A tryptophan on one of the target's helices sits amid the site, with leucines, a glutamate and a stretch of loop around it. The target is an RNA polymerase sigma-70 region 2 domain-containing protein from an unclassified Gemmatimonadota bacterium, and the binder is a nanobody. All structures and outcomes here are computed, and none has been checked by experiment.

Target sequence: MRTSEPCDTAGNPEVPDASLVARIATKRDRQALDLLYRRHGGALYDVALGIVPDPVEARRSVAWVFRQAWRTPALFGSTLVPVSAWLVELTRTDACARARNHRSNGNGQIRQAETSRDGVAQRRRAEP

Starting nanobody: EVQLVESGGGLVQAGGSLRLSCVASGIIIGDSAMAWYRQPPGNERDWVATILSSLISYADSVKGRFTVSRDNAKNTLYLQMNSLEPEDTATYYCWDFFRDIWGQGTLVTVSS

Computed backbone of the complex, before any changes:
């Protein structure tokens, strides 16, 4: 008789994030990574976009975060902190670094933005 | 250019303690996600610990014995290792997640 978690016996459609991370870590399960991305990617994009108001950089930040989940799943697997909290903090920190780097490039881009410029309300789209 | 330089490794008897340092240049450690890894002889690198903002996580094998900390004034990441065991023998590496940059490593040998 199995004494481990009962939720996988019935083909439970709501697999916990921690179980997905464990499948990545032990089985190199690409479907688990894809499900994590589908589940969290939109919310992480909104977090990134709020910090680096450049959709391309925000998407790159989310992509980078999921590459880390694939490359180093142990980050998420041995703590009481929820997987989603690690994903958010990685995203916030990476987006801040990108925003800082963006400002370094922005002496040239500031000049371009002024030249073209119709403001960028779209860079600050909030999602409901 | 970004550099990470580990130090503090050496030979220590089982039960002993050692503090590793990772000095960074070209970045501010407090603004980055930093990790410790170790590579036992003949094996792959294993994750040891991560510090990201206020979040700290440890591998199960080191919980309660190892502590990660930062000193922002010295731009230095630390790994305090207590109650060392022979299986802790490894080259220890500091890693910057955002830049994918590793230090050169510092060897820790724990003798019985």
């Amino acid at each position: 008789m199995r004494t481990s978690e009962p939720c996988d016996t019935a083909g439970n459609p709501e697999v916990p994030d921690a179980s997905l991370v464990a499948r990545i870590a032990t089985k190199r399960d690409r479907q688990a990574l894809d499900l994590l991305y589908r589940r969290h990617g939109g919310a992480l994009y909104d977090v990134a976009l709020g910090i680096v108001p450049d959709p391309v950089e925000a998407r790159r930040s989310v992509a980078w975060v999921f590459r880390q989940a694939w490359r180093t799943p142990a980050l998420f697997g041995s703590t009481l902190v929820p997987v989603s909290a690690w994903l958010v903090e990685l995203t916030r920190t990476d987006a801040c670094a990108r925003a800082r780097n963006h400002r370094s490039n922005g002496n040239g881009q500031i000049r371009q933005a002024e030249t073209s410029r119709d403001g960028v309300a779209q860079r600050r789209r909030a999602e409901p | 250019e970004v550099q990470l330089v580990e130090s503090g490794g050496g030979l220590v008897q089982a039960g002993g303690s050692l503090r590793l340092s990772c000095v960074a240049s070209g970045i501010i450690i407090g603004d980055s996600a930093m990790a410790w890894y170790r590579q036992p002889p003949g094996n792959e690198r294993d994750w040891v610990a991560t510090i990201l903002s206020s979040l700290i996580s440890y591998a199960d094998s080191v919980k309660g014995r190892f502590t990660v900390s930062r000193d922002n004034a010295k731009n230095t990441l630390y790994l305090q290792m207590n109650s060392l065991e022979p299986e802790d023998t490894a080259t220890y590496y500091c890693w910057d997640f955002f830049r994918d940059i590793w230090g050169q490593g510092t060897l820790v040998t724990v003798s019985s």

Numbering runs sequentially along each chain, without an antibody scheme. Substituted residues always belong to the binder, and the residues they touch belong to the target. Each trial modifies the current lead, initially the starting nanobody, and is judged against it.

## Trial 1: Ser57

Serine 57, in CDR2, lies against Thr79 and Trp86 and is changed to glutamine. Predicted affinity falls. The variant has no reliable pose, but the longer side chain may not fit beside the target's loop.

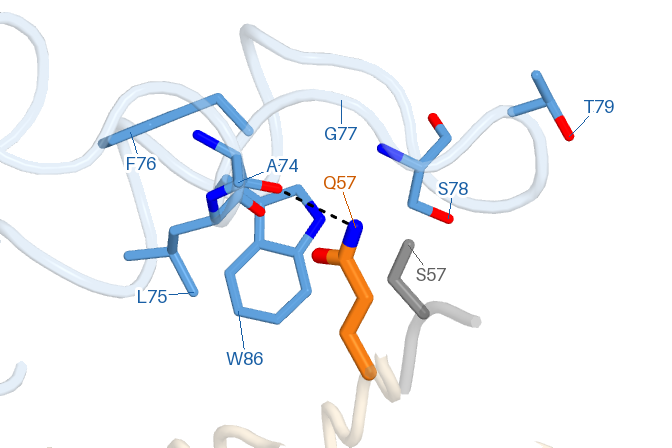
Serine 57 to glutamine near the target's Ser78, Thr79 and Trp86, with the old side chain gray, the new one orange and target residues blue. Throughout, dashed lines are the polar contacts of just the one model drawn; the discussion ignores those that don't recur across predictions.

## Trial 2: Tyr58

Tyrosine 58, a CDR2 residue that only grazes Ser78, becomes arginine. The variant underperforms in silico. Its placement is uncertain, and so faint an original contact does not explain the loss.

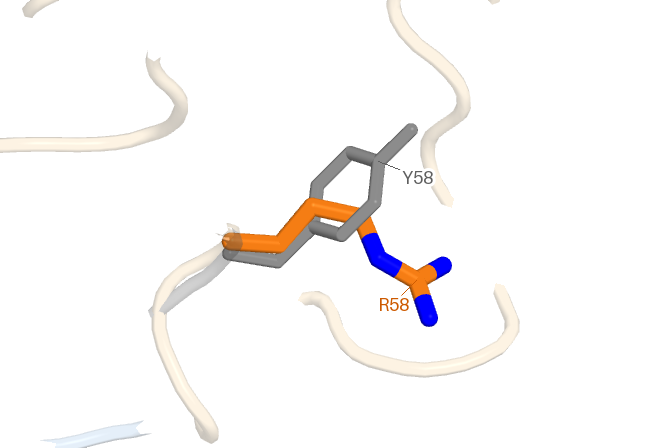
Tyrosine 58 to arginine, laid onto the earlier pose, with no target residue near enough to draw.

## Trial 3: Leu52

Leucine 52 to glutamine alters a CDR2 side chain nestled among Trp86, Glu89, Leu90 and Thr93. The substitution is predicted to be harmful. No dependable pose emerges; a polar amide probably suits this largely nonpolar surface less well.

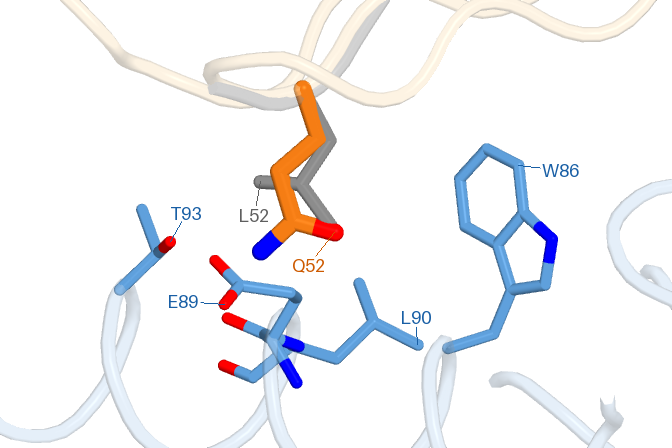
Leucine 52 to glutamine, overlaid on the earlier pose, with the target's Trp86, Glu89, Leu90 and Thr93.

## Trial 4: Phe98

In CDR3, phenylalanine 98 rests on Trp64, Thr93 and Asp94 and is replaced by methionine. The result is superior by the score and becomes the current lead. Methionine keeps the same partners, so the gain may come from a flexible chain fitting them more comfortably than a rigid ring.

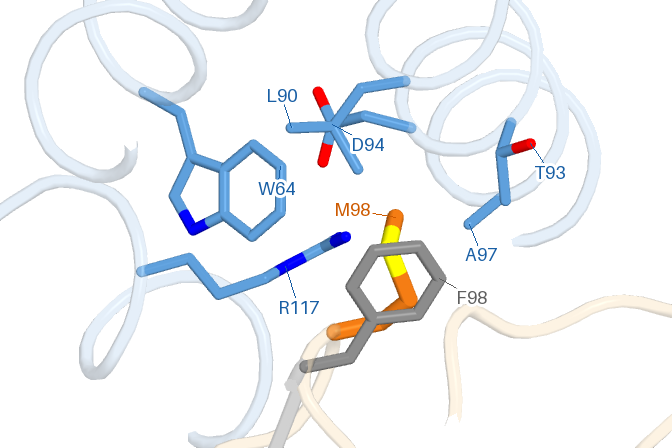
Phenylalanine 98 to methionine beside the target's Trp64, Leu90, Thr93 and Asp94.

## Trial 5: Leu55

Leucine 55 of CDR2, which covers Val81, Ala85, Trp86 and Glu89, is changed to glycine. Predicted affinity falls sharply. The modelled pose is unreliable, and losing the whole side chain likely leaves this patch uncovered.

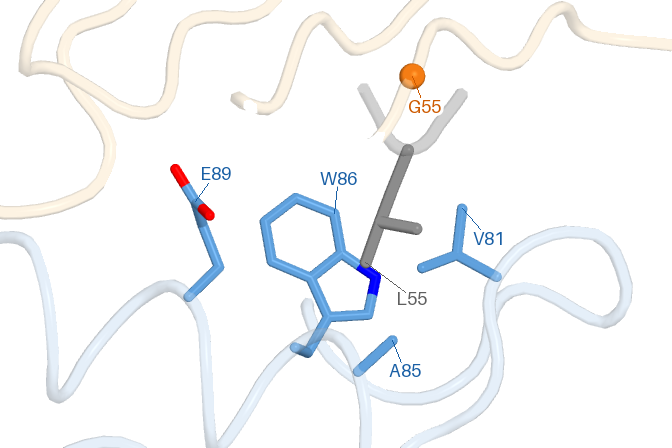
Leucine 55 to glycine by the target's Val81, Ala85, Trp86 and Glu89.

## Trial 6: Thr50

Threonine 50 to aspartate changes a CDR2 residue in contact with Leu75 and Trp86. This is a far poorer predicted binder. It finds no convincing pose, plausibly because burying a charge against two hydrophobic side chains is costly.

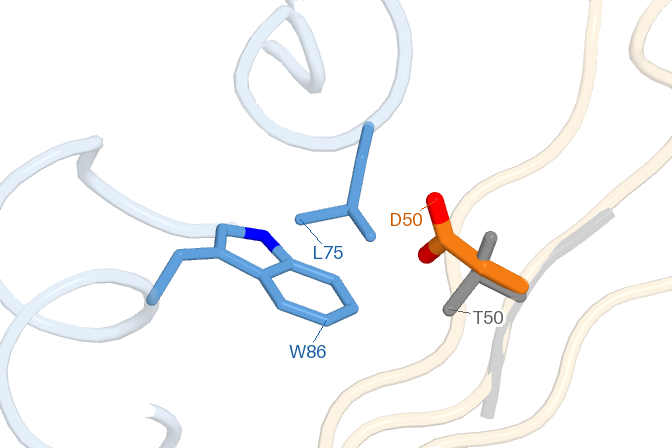
Threonine 50 to aspartate, placed on the earlier pose, with the target's Leu75 and Trp86.

## Trial 7: Ala33 and Phe97

Alanine 33 to tyrosine in CDR1 comes together with phenylalanine 97 to leucine in CDR3. The alanine brushes Leu90 and Thr93, while the phenylalanine meets Trp64, Gln68, Leu75 and Leu90. The pair is far inferior by the score, with no trustworthy pose. Tyrosine may crowd the interface, but the two effects cannot be separated.

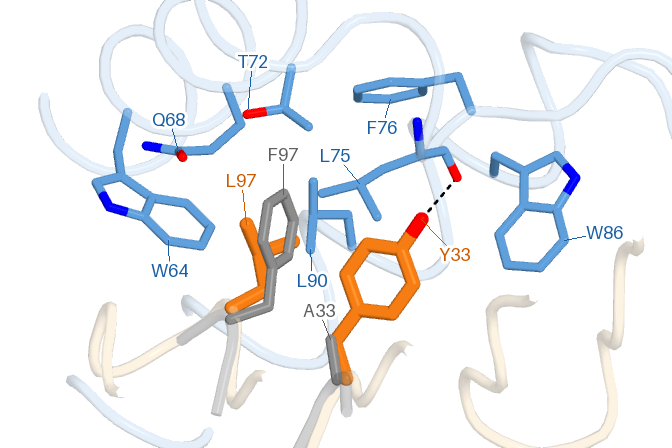
Alanine 33 to tyrosine and phenylalanine 97 to leucine near the target's Trp64, Leu75, Trp86 and Leu90.

## Trial 8: Thr50

Threonine 50, still against Leu75 and Trp86, now becomes tryptophan. The variant underperforms in silico. The ring reaches the same residues, but the pose shifts: binder Trp47 leaves Ala74, and binder Trp95 meets Thr72. The nanobody seems to move to accommodate the bulk.

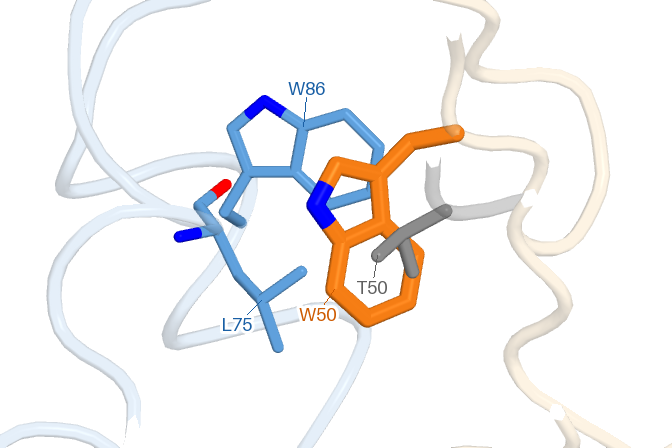
Threonine 50 to tryptophan against the target's Leu75 and Trp86.

## Trial 9: Ser32

Serine 32 in CDR1 makes only glancing contact with Thr93 and is replaced by histidine. The substitution is predicted to be very harmful. No pose can be trusted, and the old contact explains little, though a ring might disturb the shape of CDR1.

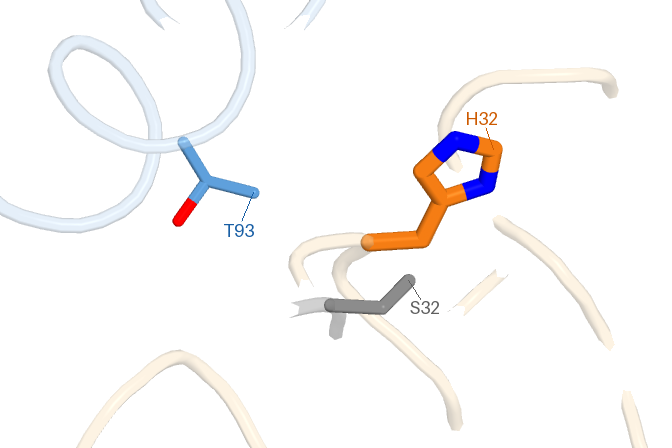
Serine 32 to histidine near the target's Thr93.

## Trial 10: Ser57

Serine 57 to glycine removes a side chain that, in the current lead, leans on Trp86. Predicted affinity rises, and the glycine is carried forward. It only skims Ser78 and Trp86, but binder Lys63 gains a hydrogen bond to Thr79 and binder Trp95 settles on Thr72. Given the result with glutamine, less bulk here probably lets neighbouring residues seat better.

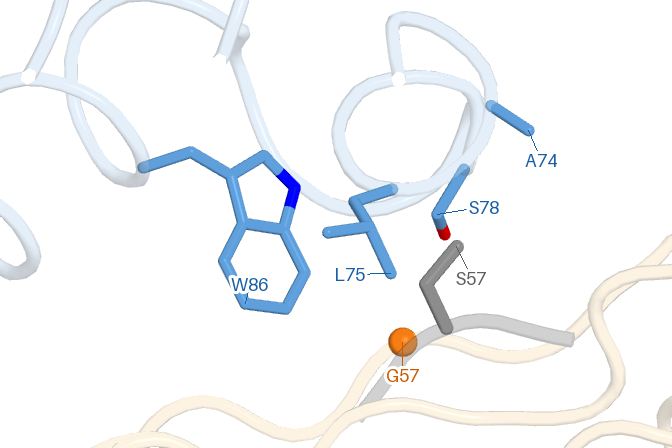
Serine 57 to glycine beside the target's Leu75, Ser78 and Trp86.

## Trial 11: Phe97

Phenylalanine 97, spanning Trp64, Gln68, Leu75 and Leu90, is changed to valine. This variant outperforms the current lead in silico and replaces it. Valine touches only Leu75, and binder Arg99 now approaches the like-charged target Arg100. These contacts do not explain the gain, although the ring may have been a tight fit.

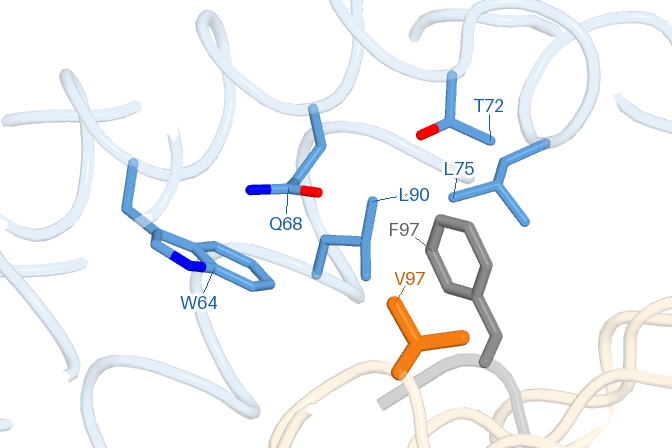
Phenylalanine 97 to valine among the target's Trp64, Gln68, Leu75 and Leu90.

## Trial 12: Leu55

Leucine 55 to lysine puts a positive charge on the side chain covering Val81, Ala85, Trp86 and Glu89. The result is much inferior by the score. Lysine loses Val81 and forms no salt bridge with Glu89. The pose shifts, and binder Lys63 loses its bond to Thr79; new contacts, including a salt bridge from binder Asp100 to Arg71, do not compensate. As with glycine, the patch appears to miss leucine's branched, nonpolar end.

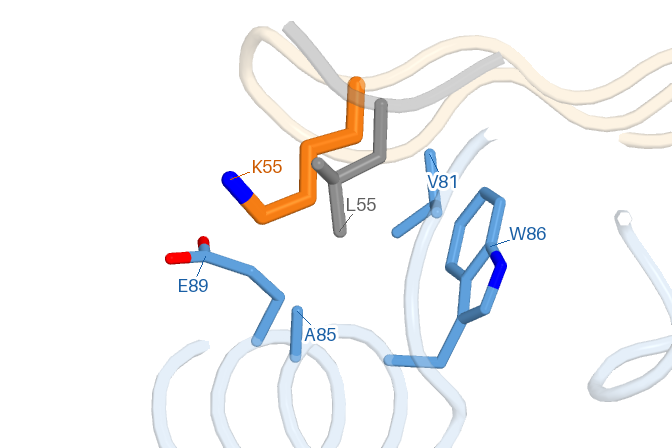
Leucine 55 to lysine with the target's Val81, Ala85, Trp86 and Glu89.

## Trial 13: Leu52

Leucine 52, set among Trp86, Glu89, Leu90 and Thr93, becomes tryptophan. Predicted affinity falls steeply, and no credible pose is found. Together with glutamine, this suggests that the spot needs both nonpolar character and moderate size.

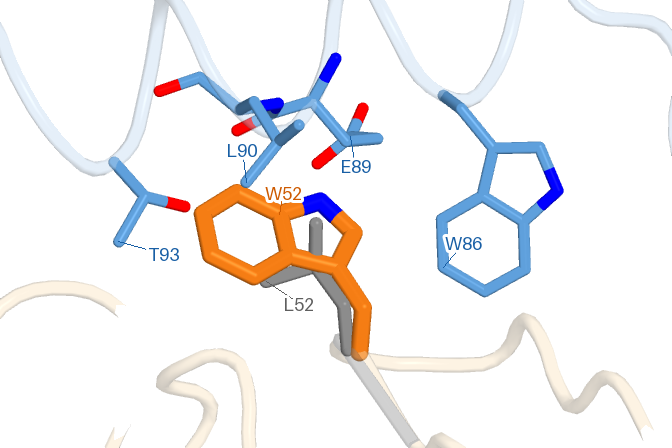
Leucine 52 to tryptophan, laid onto the earlier pose, by the target's Trp86, Glu89, Leu90 and Thr93.

## Trial 14: Gly57 and Tyr58

Glycine 57 to serine is combined with tyrosine 58 to aspartate. Both old residues lightly touch Ser78, and the glycine also skims Trp86. The combination is a poorer predicted binder. Serine contacts Trp86 and hydrogen-bonds to the Ser78 backbone, aspartate has no lasting partner, and binder Lys63 loses its bond to Thr79. This fits the earlier preference for glycine, but aspartate may contribute too.

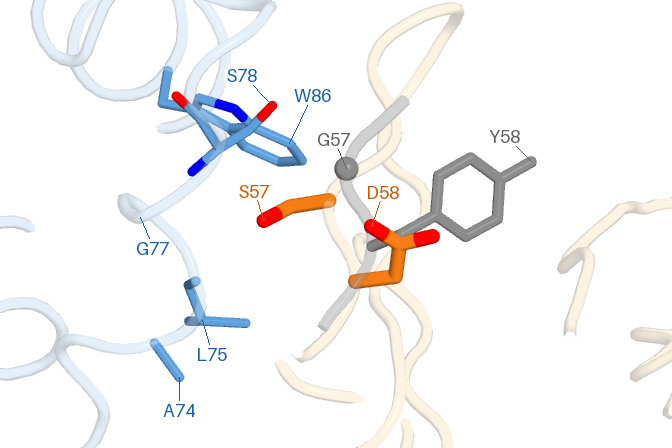
Glycine 57 to serine and tyrosine 58 to aspartate near the target's Ser78 and Trp86.

## Trial 15: Thr50

Threonine 50 to leucine makes the neighbour of Leu75 and Trp86 fully nonpolar. The variant underperforms badly in silico. Leucine keeps both partners and binder Trp47 gains Ser78, so the contacts offer no explanation. With aspartate and tryptophan also faring worse, threonine's compact, branched shape or its hydroxyl may matter.

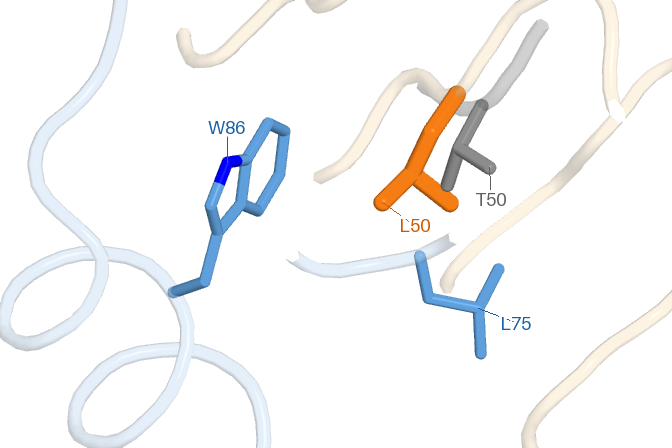
Threonine 50 to leucine facing the target's Leu75 and Trp86.

## Trial 16: Asp31 and Ala33

Aspartate 31 to arginine and alanine 33 to methionine both lie in CDR1. The aspartate forms a salt bridge with Arg100, and the alanine barely reaches Leu90. Together they are predicted to be helpful, and both are kept.

Methionine lies across Leu75, Trp86 and Leu90, while arginine rests against Arg100 despite their like charges. On the binder, Ser53 gains a hydrogen bond to Glu89, Trp47 meets Ser78, Thr50 releases Leu75, and Arg99 is no longer near target Arg100. The added hydrophobic packing may outweigh the lost salt bridge, but neither substitution is tested alone.

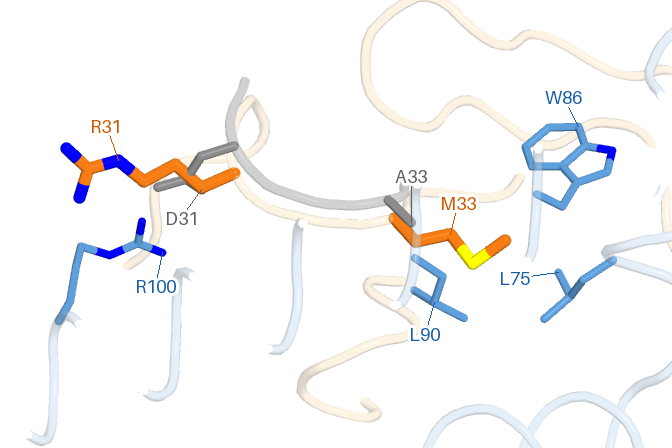
Aspartate 31 to arginine and alanine 33 to methionine with the target's Leu75, Trp86, Leu90 and Arg100.

The design from trial 16 is the best overall, carrying Arg31, Met33, Gly57, Val97 and Met98. It is a far better predicted binder than the starting nanobody, and its interface is modelled with confidence.

Final nanobody: EVQLVESGGGLVQAGGSLRLSCVASGIIIGRSMMAWYRQPPGNERDWVATILSSLIGYADSVKGRFTVSRDNAKNTLYLQMNSLEPEDTATYYCWDVMRDIWGQGTLVTVSS

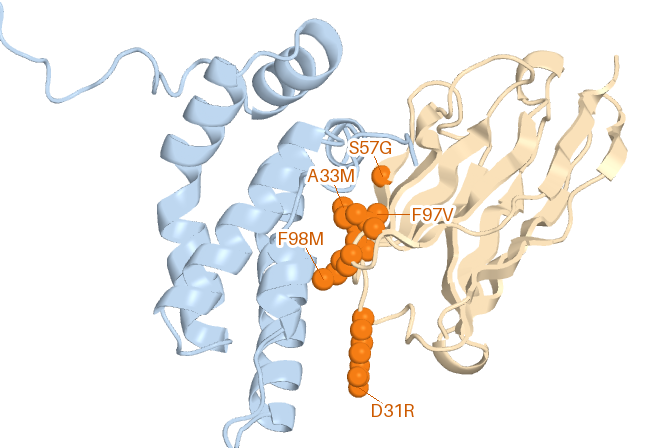
The final complex, with the target pale blue, the binder pale orange and the side chains that differ from the start as orange spheres.

The predictions favor medium-sized nonpolar side chains over the target's Trp86, Leu75 and Leu90. Binder Leu52 and Leu55 flank Trp86 and tolerate none of the replacements tried, while threonine remains preferred at 50. Methionine at 33 spans this core, though its benefit is seen only alongside Arg31. In CDR3, valine at 97 and methionine at 98 are favored over phenylalanine, facing Leu75 and Trp64 respectively.

At the edges, glycine is preferred at binder position 57. The final model has hydrogen bonds from binder Lys63 to Thr79 and from binder Ser53 to Glu89, with binder Trp47 and Trp95 resting on Leu75. A salt bridge to target Arg100 appears dispensable.

On the binder, the predictions argue against aspartate, leucine or tryptophan at 50, polar or oversized residues at 52, glycine or lysine at 55, and a longer side chain at 57. They also favor leaving Ser32 and Tyr58 alone, even though both scarcely touch the target.